# Binding a helical face of Sjogren's syndrome scleroderma autoantigen 1

A glycine, with no side chain to fill its space, lay among leucines and isoleucines at this site on Sjogren's syndrome scleroderma autoantigen 1 from Methanococcales. All structures and outcomes here were predicted by computer, and none was measured.

Target: MDPIKITSEELLKGAKMLSKHCEKCGFPLFEKDGKIYCAICNKSNLEDSHKLDKNDIIDKKIDYLLEKLKNENEISRIKEIGEAIAILIKIKKELY

Starting binder: NDVKKYFYEFLKILKEIVRKQKLSKEEQEAIVELVVKLAASIFPEIAEKAEDYFEKFEGGGELSAEEFLEAFIEIVEERIKQ

Predicted starting complex, target first:
């Protein structure tokens, strides 16, 4: 990644470069629309990627459970799968 | 909305299970109860409607399990469009 190119892109979007630095990568933090973020970690999506990775994992698990449910014919298994899906859906709701 | 979409897919799969599989009356009741429980947990705003449809299924026999699921799918579809 080219730090100069990333910084230029953020400034063109109207972001403000802060004097504070990202704890993970050491790159200057940016502020836009009241959100403070790291452009390197945001491009690699380290913090949004952490949220997106959690959401992506949750989405993949829900998709897996839905697919597994299609082939279930035991009520106890259907109930377990349904309850697991509901827990994951509720987690998605609470995260956003 | 991903939340509504996932619950919609869940209901469609349960409807296919009820339609395709030879479920006992108790098994059909268990599926309907599961749907009501999960709907109330995920979507409190439709919990009253969910209980109303459950009463038509359980108390009056007005709805079969498949008809209950069809009615619930329609409710969720309308919510997705909003």

That glycine, the target's Gly82, sat on one of two helices joined by a short loop. An 82-residue minibinder met them with its own first two helices. Each trial made substitutions in the best design so far, called the reference.

## The middle of the first helix

Trial 1 combined Asp2Glu, Ile13Ser and Gln21Lys. The binder's Ile13 had rested on target Leu66, Leu69 and Lys70, Asp2 on Lys92, and Gln21 had hydrogen-bonded to the Glu72 backbone. The variant ranked far lower and could not be placed reliably. A small polar serine probably suited those leucines poorly, though any of the substitutions could have contributed.

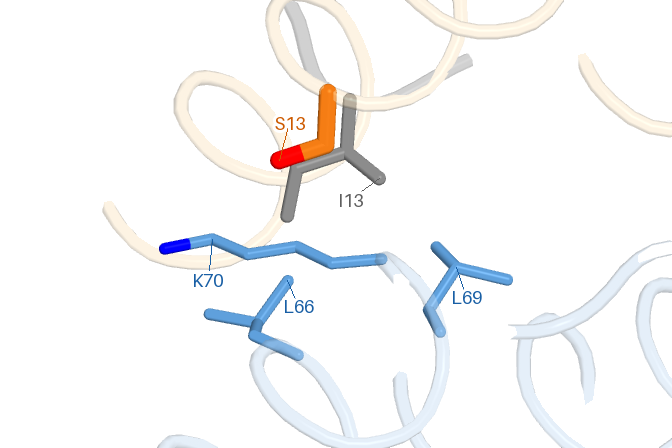
Ile13Ser, laid onto the earlier pose beside Leu66, Leu69 and Lys70, with the old side chain gray, the new orange and the target blue. Here and below, any dashes link polar atoms that lie close in one sampled model; the description keeps to bonds found in a majority of the models.

Trial 2 revisited that position with Ile13Trp and added Phe7Val, where phenylalanine had only grazed target Ile89. Predicted binding was greatly reduced, again without a trustworthy pose. Tryptophan may have been too bulky, but Phe7Val could also have disturbed the binder's fold.

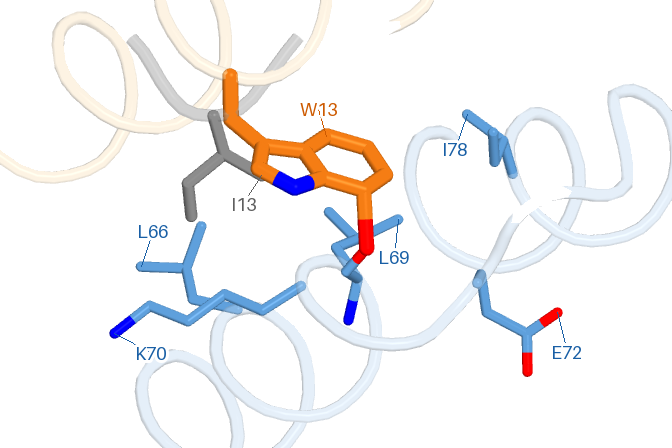
Ile13Trp near target Leu66, Leu69, Lys70 and Ile78.

## The two ends of the site

Trial 3 introduced Leu23Tyr and Ser41Tyr. The binder's Leu23, in a loop, had no lasting target contact, while Ser41 hydrogen-bonded to target Lys90. The pair came out ahead in the prediction and became the reference. Tyr23 lay against target Ile75 and bonded to the Asn73 backbone, while Tyr41 covered Ala86 and Lys90. Either ring might have helped by burying more surface.

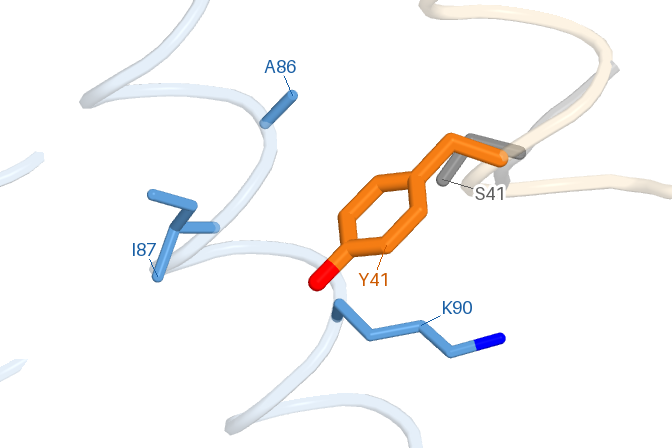
Ser41Tyr beside target Ala86, Ile87 and Lys90.

Trial 4 tried Val3Ala and Gln21Asn. Val3 had touched target Ile89, Lys92 and Lys93, and Gln21 touched Asn73. Predicted binding was essentially unchanged, and the reference stayed. Ala3 reached only Lys93 and Asn21 scarcely met Asn73, suggesting that these edge contacts mattered little.

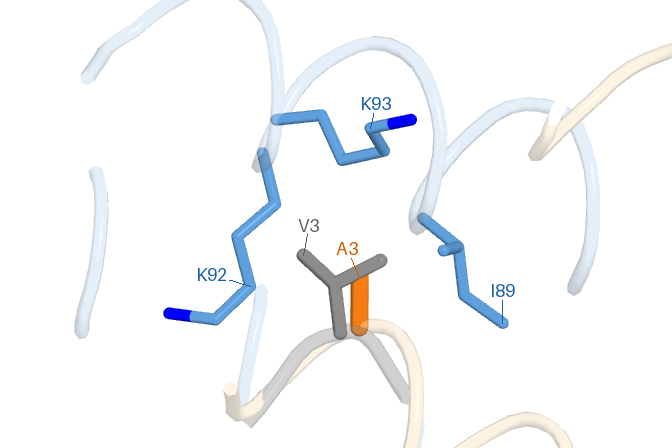
Val3Ala beside target Ile89, Lys92 and Lys93.

## The central patch and its rim

Trial 5 combined Val3Ala, Phe10Met and Lys20Arg. The binder's Phe10 had covered target Leu69 and Gly82, Val3 sat as before, and Lys20 had no regular partner. The variant ranked about level and was set aside. Met10 moved to target Leu66 and Ile85, perhaps exchanging one nonpolar contact for an equivalent. Arg20 hydrogen-bonded to Asn73 and the backbone of Lys70 and Glu72, without net benefit.

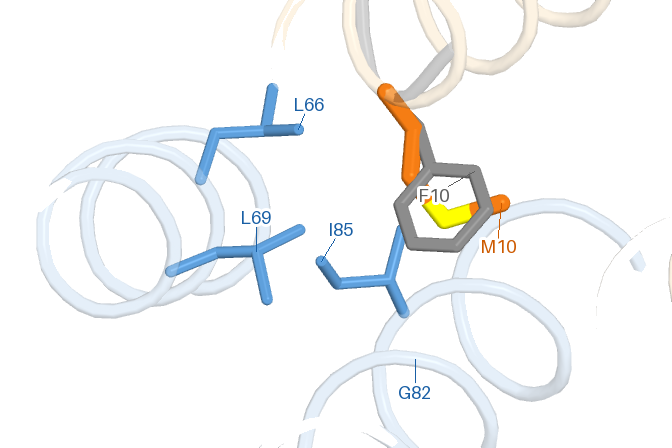
Phe10Met among target Leu66, Leu69, Gly82 and Ile85.

Trial 6 made Leu38Ile and Ile42Trp in the binder's second helix. Leu38 had lain on target Gly82, Glu83 and Ala86, and Ile42 on Ala86 and Ile89. The result was a predicted loss. Ile38 no longer reached Glu83, and Trp42 traded Ala86 for Ile85. Extra bulk or altered branching may have spoiled the close fit over the target's small residues.

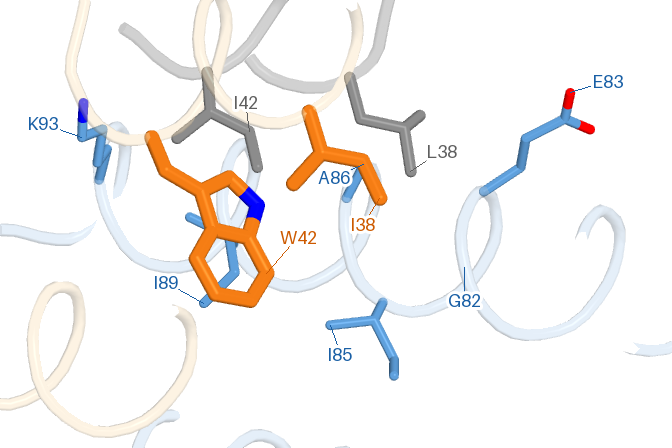
Ile42Trp and Leu38Ile facing target Gly82, Glu83, Ile85, Ala86 and Ile89.

Trial 7 paired Tyr6Trp with Glu45Leu, a position without steady target contact. The binder's Tyr6 had hydrogen-bonded to target Asp59 while touching Ile62, Leu66, Ile89 and Lys92. This design came out behind in the prediction. Trp6 kept the three hydrophobic partners but lost Asp59 and Lys92, so the tyrosine hydroxyl may have been missed. Leu45 found no partner.

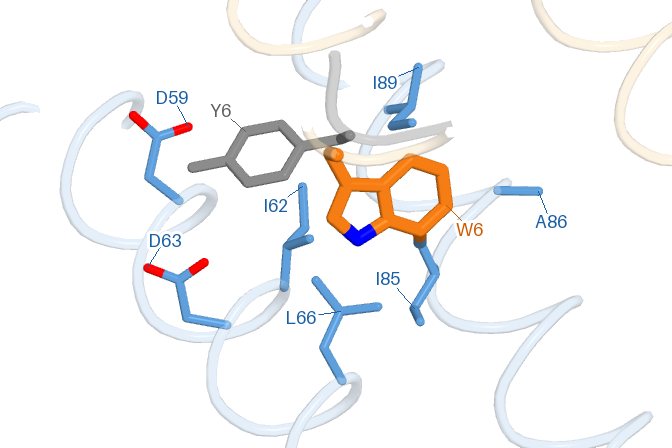
Tyr6Trp among target Asp59, Ile62, Leu66 and Ile89.

Trial 8 brought Lys20Arg, Ile42Leu and Asp52Gly. Of the old residues, only Ile42 consistently met the target, at Ala86 and Ile89 and through a backbone hydrogen bond with Lys93. Predicted binding was improved, and all three were carried forward. Leu42 kept those contacts and added Lys90, Arg20 again bonded to the target's loop, and Gly52 touched nothing on the target. The binder's Asp2 also left both Lys92 and the like-charged Asp59. Leucine's fit was one plausible contributor, but was not isolated.

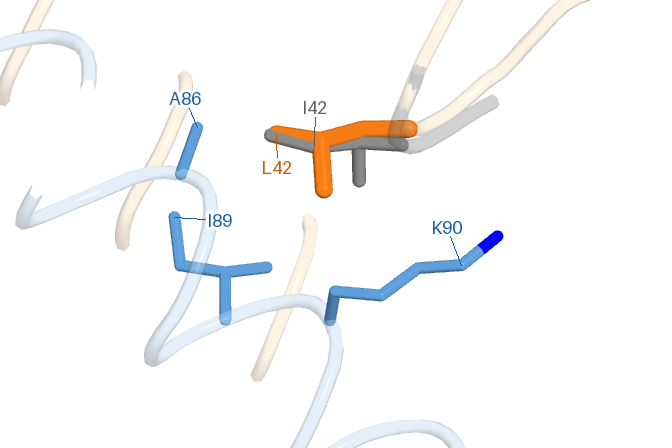
Ile42Leu beside target Ala86, Ile89 and Lys90.

Trial 9 tested Phe10Leu and Gln21Leu. Phe10 had covered target Leu69 and Gly82, and Gln21 by now hydrogen-bonded to Asn73. The variant ranked worse. Leu10 shifted to Leu66 and Ile85, Leu21 could not form the hydrogen bond, and the binder's Leu34 slipped off target Ile78 and Lys79. Methionine had made the same shift without a net loss, so that shift alone was an unlikely explanation.

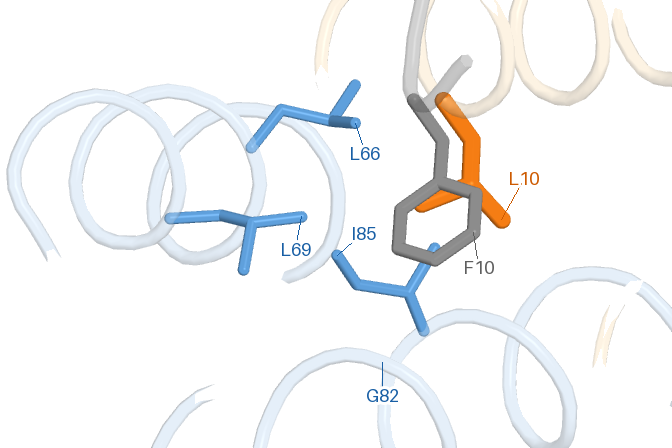
Phe10Leu among target Leu66, Leu69, Gly82 and Ile85.

## The periphery and the polar contacts

Trial 10 made Glu29Arg and Tyr53Leu, replacing two binder residues with no persistent target contact. The prediction hardly moved, so neither was kept. The new side chains also stayed clear of the target, which probably explained why even a charge reversal was tolerated.

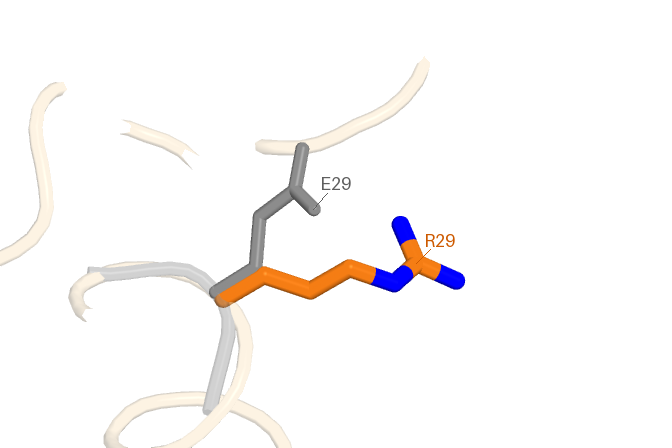
Glu29Arg, with no target residue near enough to draw.

Trial 11 combined Arg20Gln and Ile31Leu. Arg20 had bonded to target Lys70, Glu72 and Asn73, and Ile31 rested on Ile75. The variant held level in the ranking and was not adopted. Gln20 lost all those bonds, while Leu31 added target Ile78. Either the effects cancelled, or the arginine's bonds were worth little.

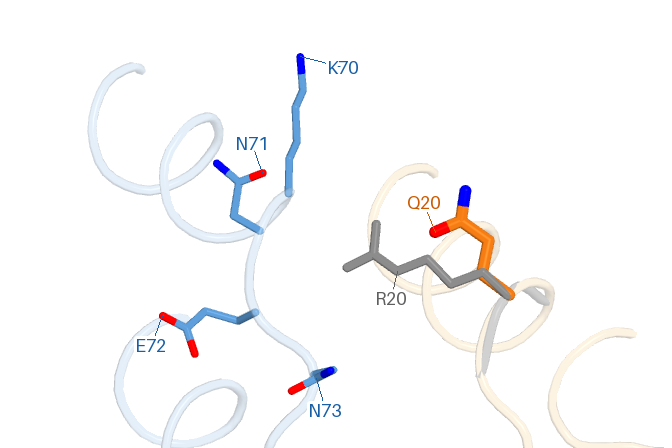
Arg20Gln near target Lys70, Glu72 and Asn73.

Trial 12 introduced Tyr6His and Leu42Glu. Tyr6 had stretched from target Asp59 across to Ile89 and Lys92, and Leu42 covered Ala86, Ile89 and Lys90. A large predicted loss followed. His6 retained only Asp59 and Ile62, without the hydrogen bond. Glu42 formed a salt bridge with Lys93 but gave up Ala86 and Lys90. Thinner nonpolar cover around Ile89 probably outweighed the new charge pair.

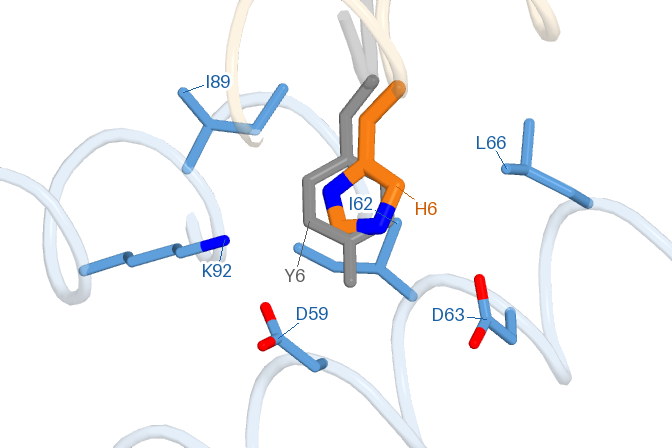
Tyr6His among target Asp59, Ile62, Leu66, Ile89 and Lys92.

Trial 13 restored two starting residues through Arg20Lys and Tyr41Ser. Arg20 had bonded to the target's loop, and Tyr41 lay on Ala86 and Lys90. Predicted binding was about the same, leaving the reference in place. Lys20 made no steady contact, and Ser41 regained its bond to Lys90. By inference, the earlier gains owed more to Tyr23 and to Leu42 or Gly52.

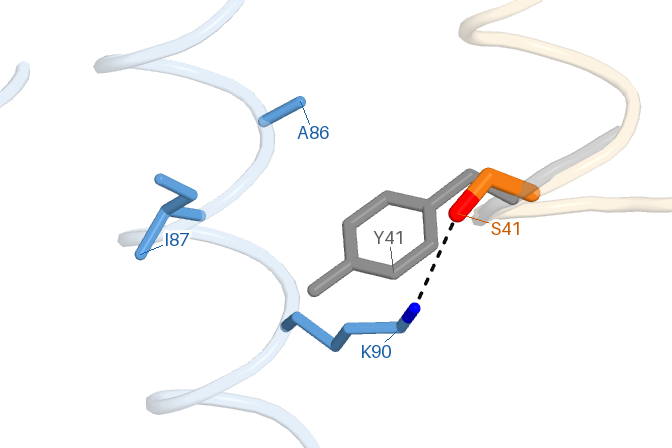
Tyr41Ser beside target Ala86, Ile87 and Lys90.

Trial 14 paired Asn1Ser with Tyr41Glu. Asn1 had no settled partner, while Tyr41 still lay on target Ala86 and Lys90. The design ranked higher and became the reference. Neither new residue held a target contact, so contacts did not explain the gain. Longer-range attraction between Glu41 and the target's lysines was one possibility.

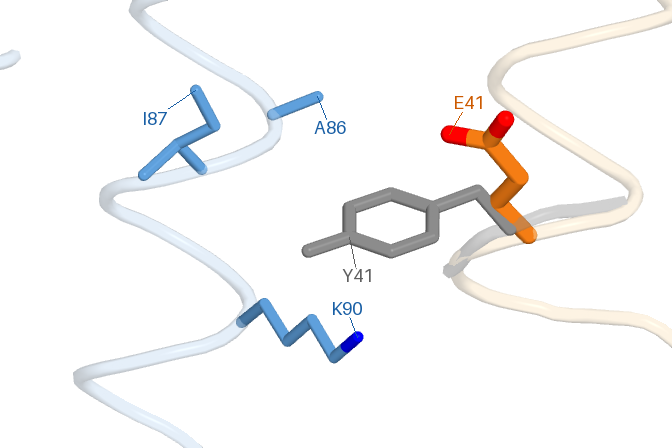
Tyr41Glu near target Ala86, Ile87 and Lys90.

## The aromatic residues of the first helix

Trial 15 made Phe10Met and Val76Met, both in the binder. Phe10 had covered target Leu69 and Gly82, whereas Val76, in the fourth helix, lay outside the interface. There was no clear predicted gain or loss, and neither was retained. Met10 again settled on Leu66 and Ile85, apparently an adequate alternative, while Met76 stayed off the target.

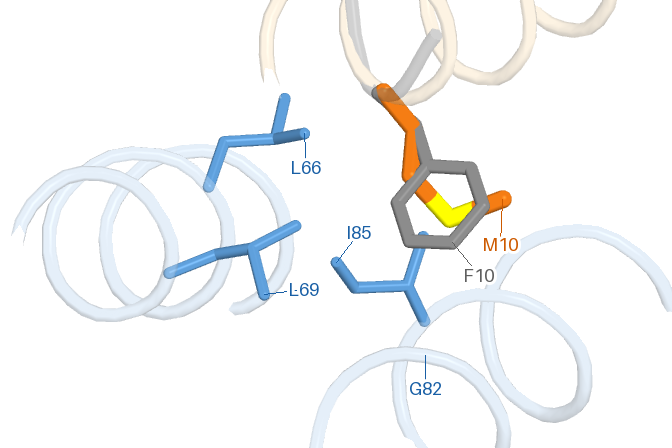
Phe10Met, from the variant with Val76Met, among target Leu66, Leu69, Gly82 and Ile85.

Trial 16 combined Tyr8Lys, Phe10Met and Lys12Glu. Only Phe10 had engaged the target, still at Leu69 and Gly82. This variant also ranked alongside the reference without replacing it. Met10 repeated its shift and neither new charge found a target partner, further suggesting that flexible, nonpolar methionine could stand in for the ring.

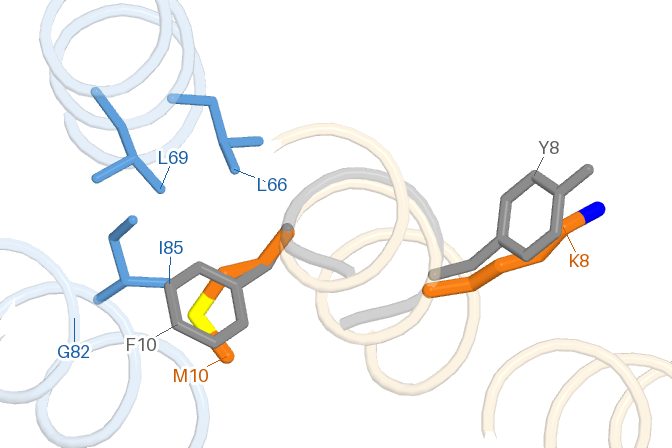
Phe10Met and Tyr8Lys, with target Leu66, Leu69, Gly82 and Ile85.

Trial 17 tried Tyr6Arg and Tyr23Asn. Tyr6 had bonded to target Asp59 and touched Ile62, Ile89 and Lys92, while Tyr23 held Asn73 and Ile75. Predicted binding was reduced. Arg6 formed salt bridges with Asp59 and Asp63 but lost Ile89 and Lys92, and Asn23 lost hold of the target. Charge pairing apparently could not make up for removing both rings.

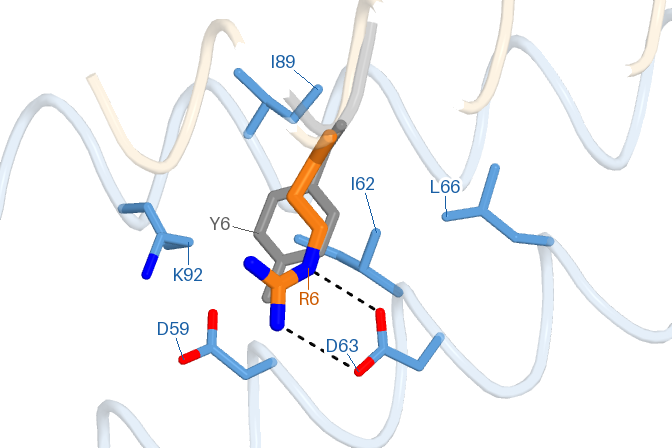
Tyr6Arg among target Asp59, Ile62, Asp63, Ile89 and Lys92.

## The whole interface

The best design came from trial 14 and carried Asn1Ser, Lys20Arg, Leu23Tyr, Ser41Glu, Ile42Leu and Asp52Gly. It ranked far better than the start, with a confidently predicted interface.

Final binder: SDVKKYFYEFLKILKEIVRRQKYSKEEQEAIVELVVKLAAELFPEIAEKAEGYFEKFEGGGELSAEEFLEAFIEIVEERIKQ

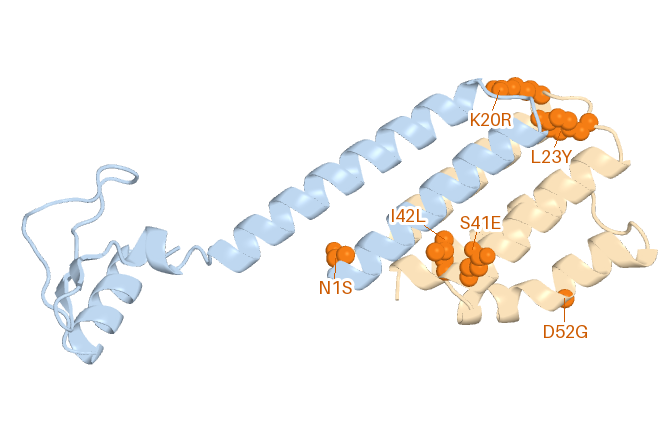
The final complex, with the target pale blue, the binder pale orange and side chains that differ from the start as orange spheres.

The predictions favored a close-fitting nonpolar core with a tyrosine toward each end, although every substitution was tested in company. Binder Tyr6 linked target Asp59 to the hydrophobic Ile62 and Ile89, and Tyr23 held Asn73 and Ile75. Between them, the favored designs had isoleucine at binder position 13 against Leu66 and Leu69, phenylalanine or methionine at 10, and leucines at 38 and 42 over Gly82, Ala86 and Ile89. Binder Ile17, Ile31 and Leu34 completed the nonpolar surface, with Lys37 pairing with target Glu83.

Binder positions 3, 20 and 41 were more forgiving, with glutamate at 41 in the top design. The predictions argued against replacing Tyr6, putting very small or very bulky side chains at 13, placing tryptophan or a charge at 42, and giving up nonpolar contact for salt bridges.